# Fitting a nanobody to a polar patch on a DUF1801 protein

A surface rich in carboxylates, glutamines and exposed loop backbone is already well served by water. A binder has to replace the hydrogen bonds it displaces while making use of whatever nonpolar surface is available. That was the problem posed by this site on a DUF1801 domain-containing protein from Gammaproteobacteria.

The target sequence: MNNQKPLSSKKPPVPNEDHQLIEDWIANAKPALNPVVSELDKLIVQELKNPRYAIKWGKAYYGSTQSGWCIELVAYDVSVNVVFLNGDQLDDPPELGNETRYVKIRNPEEAKSAQIAEWIKQSCQLSGWAW

The starting nanobody: QVQLQESGGGLVQAGGSLRLSCTVSGRTLKKALLGWFRQAAGKGREFVAAMIWGDGTTYHTDSVKGRFTISKDSAKNTMYLQMNSLKPEDTAVYYCAHFFPPRGGGLPESNFNWGQGTQVTVSS

The predicted pose of the binder on its target:
Amino acid sequence: MNNQKPLSSKKPPVPNEDHQLIEDWIANAKPALNPVVSELDKLIVQELKNPRYAIKWGKAYYGSTQSGWCIELVAYDVSVNVVFLNGDQLDDPPELGNETRYVKIRNPEEAKSAQIAEWIKQSCQLSGWAW
Amino acid sequence: QVQLQESGGGLVQAGGSLRLSCTVSGRTLKKALLGWFRQAAGKGREFVAAMIWGDGTTYHTDSVKGRFTISKDSAKNTMYLQMNSLKPEDTAVYYCAHFFPPRGGGLPESNFNWGQGTQVTVSS
């Protein structure tokens, strides 16, 4: 099998049960993107059993106690990057990235696409960055 | 997480055959591996055979090569292990597993999804 490196040399973010962290994060960082994050948040949370959250390095993390961190949201001025930490394991993954893969979402309509929902569903069923 | 259900174990005489089945809940991704491991009494769990779900590439440990065949029925989301020319040393609990190739030094087996196991006993 290939000689894959660990997902990161940093320590994984510490998990928290409090979903309010996500709402506070986007409101403080890029409030104009709240509608985009709200749509993505709905899709992600519905796929996670026992969800956990973290804010670290200015990014929002989603994961579960069984699988670790699987999805990271990064807010820029006009888009949210949805980063799949297990992205190279997905069927038909986003083209951007290497082991992690990501897609840029600019508005709530893009967030509602069937492809985004499918990638989120797959990612949340896979093992990610264990804490 | 996917759930796995094994069936087909039992008692068979040396030289005989058995077919094990592993049915997987939910959709199996193309890059996933489905495999068989076994554990004899007093020993660790060891690799037997695996396949890459999407393209069907198969791997077998040396001691079963030529005797065991791994296959699938994609419509039933089921993997099989056909075991021929069975020997007493094949006696073990056989487990189905769902996993991905290791990244950077391998993932611990605790990250695999395991079935409950099915006993195979080969008598002289």

Each mutant was built from, and compared with, the best design so far, called the parent sequence. All structures and outcomes here came from prediction, and no affinity was measured. Numbering runs sequentially along each chain rather than following an antibody scheme.

## N111L

Modeled in the binder's CDR3 loop, N111L appeared to impair binding severely. N111 had only grazed target S127, yet the leucine mutant could not be placed reliably on the target. Losing a polar amide may have mattered, but so faint a contact hardly explained the drop. The swap was discarded.

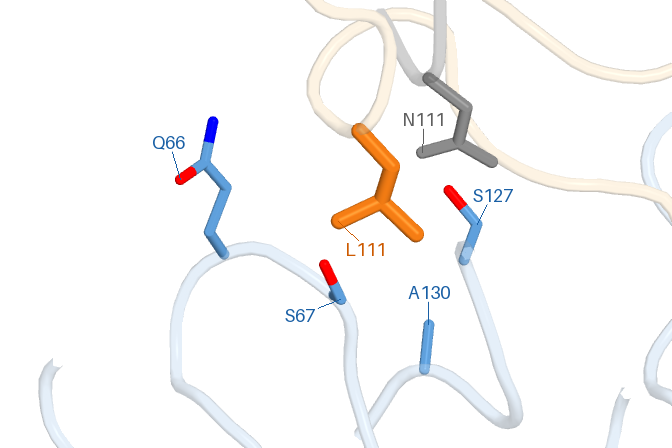
N111L near target S67 and S127, with the old side chain in gray, the new one in orange and target residues in blue. In every panel, a dashed line is a polar contact in that particular model; a bond that most other predictions lack is treated as absent in the text.

## L29I + K31R + P102K

With L29I + K31R + P102K, predicted binding went down sharply, and none was kept. In CDR1, L29 had rested against target D91, Q122 and L126, while K31 hydrogen-bonded to the target's D88 backbone and touched Q89. In CDR3, P102 had brushed target N2 and Q4. The mutant had no dependable binding geometry, so the blame could not be divided.

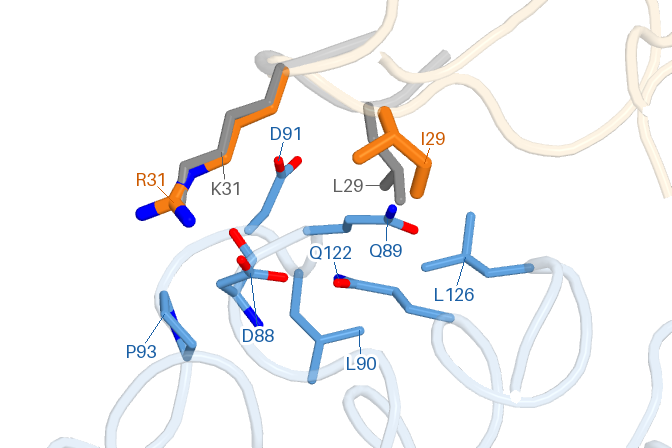
L29I and K31R overlaid on the parent's pose, near target D88, D91, Q122 and L126.

## F100V

Predicted engagement of the target by the F100V mutant waned drastically. This CDR3 phenylalanine had lain against target Q89 and L126, and with valine no convincing complex emerged. A short, branched side chain probably could not cover the same surface. F100 stayed.

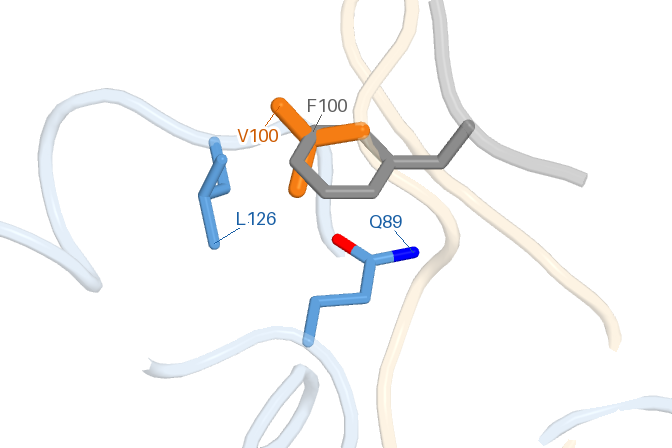
F100V overlaid on the parent's pose, beside target Q89 and L126.

## G104K

Carrying G104K, the binder was expected to attach more firmly. G104 in CDR3 had skimmed target Q4 and K5, whereas K104 hydrogen-bonded through its backbone to target E99. The binder's R103 also gained a hydrogen bond to the E99 backbone. The benefit may therefore have come from a repositioned loop more than from lysine's charge. This mutant became the parent sequence.

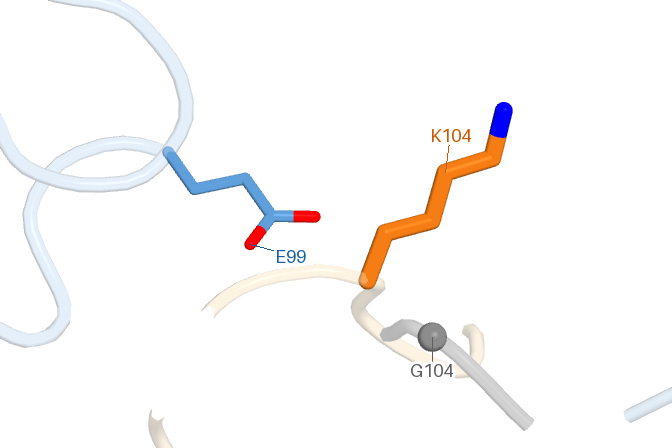
G104K beside target E99, with the old binder overlaid on the new pose.

## L29F

Modeling L29F appeared to leave binding about the same. The ring retained leucine's contacts with target Q122 and L126 but lost the one with D91, while binder R27 settled against target Q122. These changes may have roughly canceled, and the parent sequence kept its leucine.

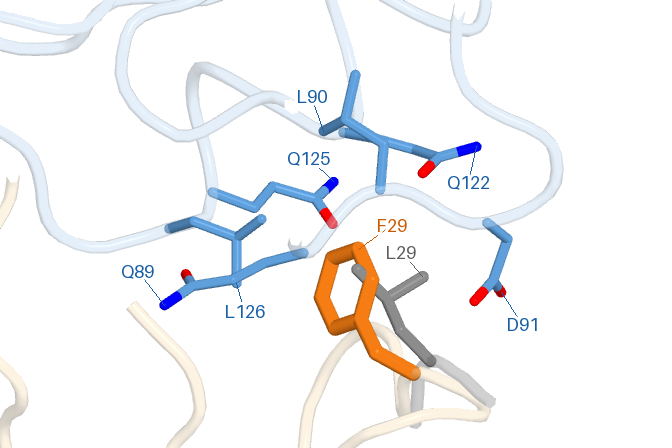
L29F among target D91, Q122, Q125 and L126.

## K30Q + K31R

Computed binding went down with K30Q + K31R. Binder Q30 preserved lysine's packing and backbone hydrogen bond with target D91. Binder R31 still bonded to the target's D88 backbone and now touched P93, but it also approached the positive charge of target R101. Binder F47 and F99 picked up contacts with target M1. Either repulsion from R101 or the loss of a positive charge beside D91 could have hurt. Both swaps were dropped.

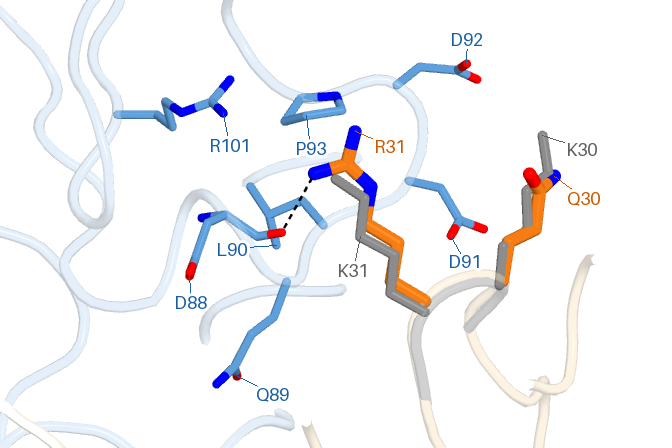
K30Q and K31R near target D88, D91, P93 and R101.

## K104F

Modeled engagement by the K104F mutant fell steeply. The ring lay against target Q4 and K5, and this position's backbone bond to target E99 vanished. So did the hydrogen bonds from binder R103 to the target's L85 and E99 backbones, and from binder G105 to E99. The ring seemed to have drawn CDR3 away from its polar network. K104 was retained.

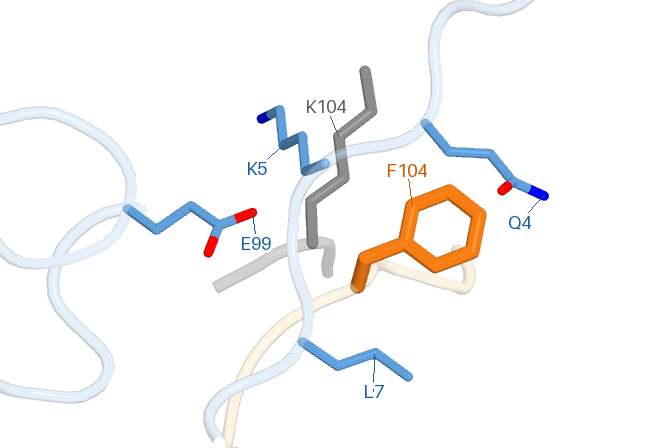
K104F with target Q4, K5, L7 and E99.

## K31L + G106N + N111E

With K31L + G106N + N111E, the binder was predicted to hold on far less firmly. K31 had bonded to the target's D88 backbone, which a leucine side chain cannot do, while G106 and N111 had made glancing contact with target S8 and S127, respectively. No trustworthy placement was found, leaving each swap's share unknown. All were rejected.

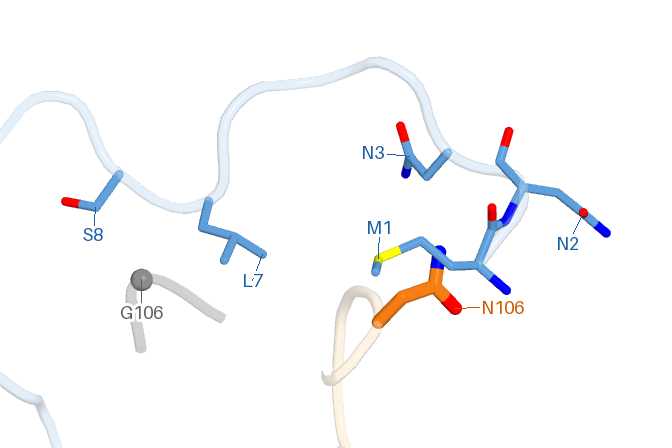
G106N overlaid on the parent's pose, near target N3, L7 and S8.

## L29F + G105S

The pair modeled here, L29F + G105S, appeared to enhance binding. Binder S105 kept glycine's backbone hydrogen bond to target E99 and added one through its hydroxyl, a good partner for a carboxylate. F29 again met target Q122 and L126 while giving up D91. Elsewhere on the binder, R27 reached target Q122, and P108 shifted from target W129 to G128.

Because L29F alone had made little difference to the same parent sequence, G105S probably supplied the gain, at least alongside F29. Both were carried forward.

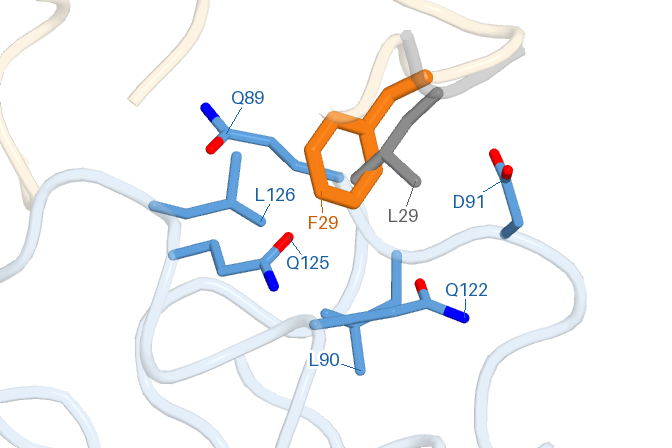
L29F shown with target D91, Q122, Q125 and L126.

## R103F + L107G

Predicted binding went far down with R103F + L107G. Binder R103 had formed salt bridges with target D88 and E99 and hydrogen bonds to the L85 and E99 backbones, while binder L107 leaned on target W129. Phenylalanine cannot make those polar interactions, and glycine has no side chain to offer the indole. Either loss might explain why no credible complex formed, and the parent sequence stood.

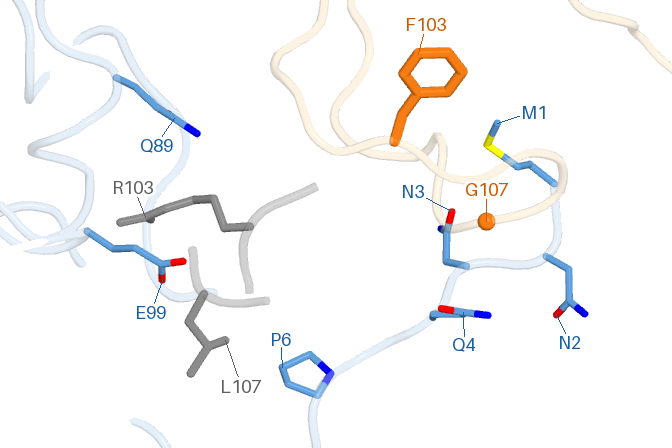
R103F and L107G overlaid on the parent's pose, near target Q4, P6, Q89 and E99.

## T28I + T57S + L107V

Computed engagement by the T28I + T57S + L107V mutant intensified. Binder I28 lost threonine's faint contact with target D91, position 57 in CDR2 had no lasting contact before or after, and V107 sat against target W129 as leucine had. Binder K31 now lay near target R101, hardly a favorable pairing. The contacts did not explain the improvement, but all three swaps entered the parent sequence.

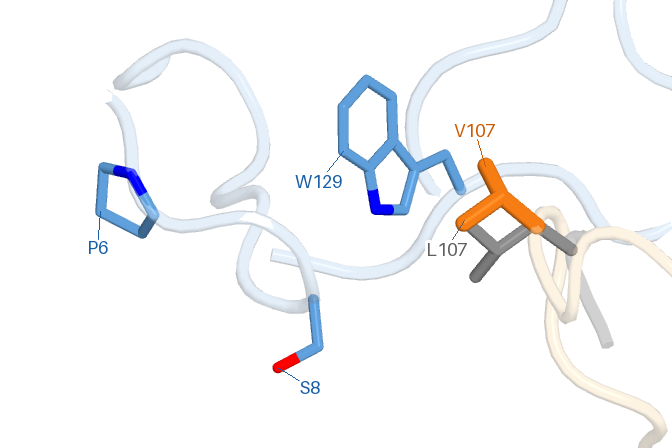
L107V beside target P6, S8 and W129.

## F29N + S105R

Bearing F29N + S105R, the binder was expected to attach much less firmly. F29 had spread across target Q122, Q125 and L126, and S105 had bonded to target E99 through both backbone and side chain. The mutant's position was too uncertain to interpret. Asparagine may have offered too little nonpolar surface, or arginine may have been too bulky despite its complementary charge. Neither was kept.

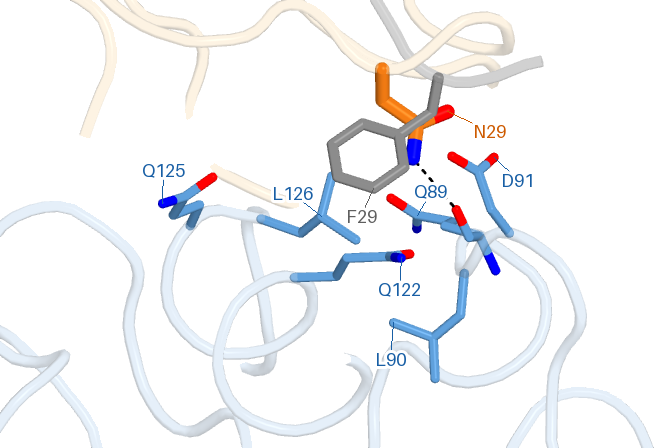
F29N near target Q122, Q125 and L126.

## K31N + N111G

In the model, K31N + N111G appeared to impair binding. The shorter N31 lost lysine's hydrogen bond to the target's D88 backbone and only brushed D88 and D91. Binder N111 had by now formed a hydrogen bond with target S127, which G111 lacked. Together, these losses apparently outweighed any relief from removing a positive charge near target R101. The pair was set aside.

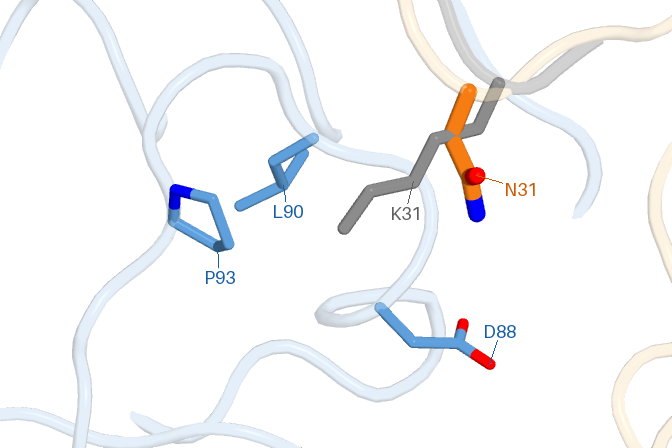
K31N with target D88, L90 and P93.

## F100S

With F100S, predicted binding went down. Where the ring had covered target Q89 and L126, serine scarcely reached Q89, and a new contact between binder F112 and target M1 evidently did not compensate. As with valine, the smaller side chain probably left useful surface uncovered. F100 remained.

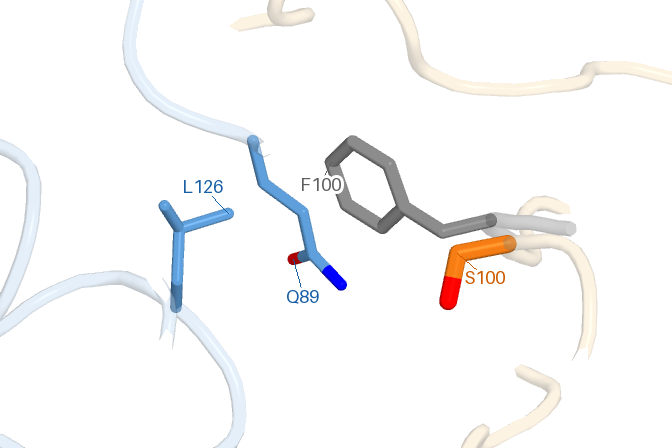
F100S beside target Q89 and L126.

## K30E + F100L + P108L

Expected engagement by the K30E + F100L + P108L mutant waned greatly. Binder E30 kept the packing and backbone bond with target D91 but set one negative charge beside another. L100 reached target Q89 without L126, and L108 lost proline's contact with target G128. Binder K31 also moved its hydrogen bond from the target's D88 backbone to that of L90, leaving R101's vicinity. Repulsion and lost packing were both plausible causes, and the mutant was discarded.

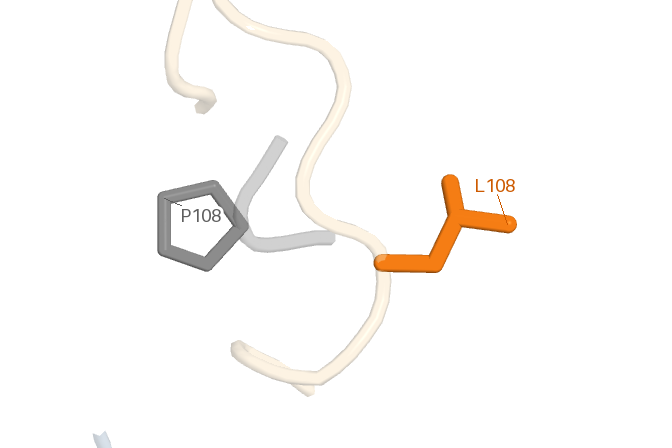
P108L, with the old binder overlaid on the new pose.

## T28I + L29F + T57S + G104K + G105S + L107V

The best design overall carried these swaps and was predicted to bind far better than the starting nanobody, with a confidently modeled interface.

Its sequence: QVQLQESGGGLVQAGGSLRLSCTVSGRIFKKALLGWFRQAAGKGREFVAAMIWGDGSTYHTDSVKGRFTISKDSAKNTMYLQMNSLKPEDTAVYYCAHFFPPRKSGVPESNFNWGQGTQVTVSS

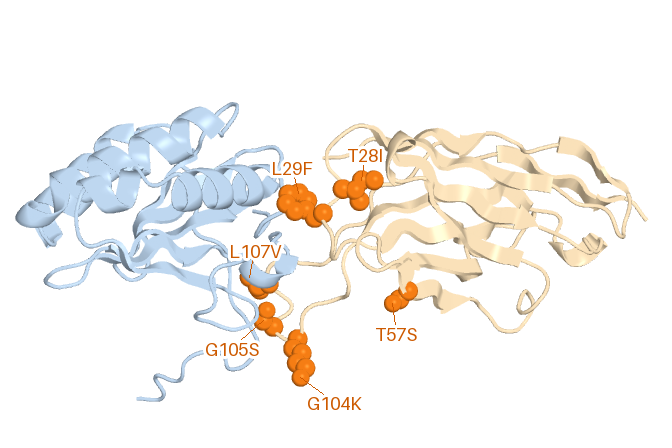
The final complex, with the target in pale blue, the binder in pale orange and the side chains changed from the start as orange spheres.

## What this target wants from a binder

The predictions favored a CDR3 that satisfied the target's acids and exposed backbone. Binder R103 bridged target D88 and E99, K104 bonded to E99 through its backbone, and the small hydroxyl of S105 reinforced that network. An amide at binder position 111 suited target S127.

Around this polar core, the models favored an aromatic ring at binder position 100 against target Q89 and L126, leucine or phenylalanine at 29 against target Q122 and L126, and leucine or valine at 107 against target W129. In CDR1, they retained R27 paired with target D91 and E118, K30 beside D91, and K31 reaching the D88 backbone.

The clearest things to avoid, each predicted to hurt on its own, were valine or serine at binder position 100, phenylalanine at 104 and leucine at 111. Combined swaps also cautioned, less decisively, against replacing the binder's R103 or K31, putting a bulky residue at 105, or placing an acid beside target D91.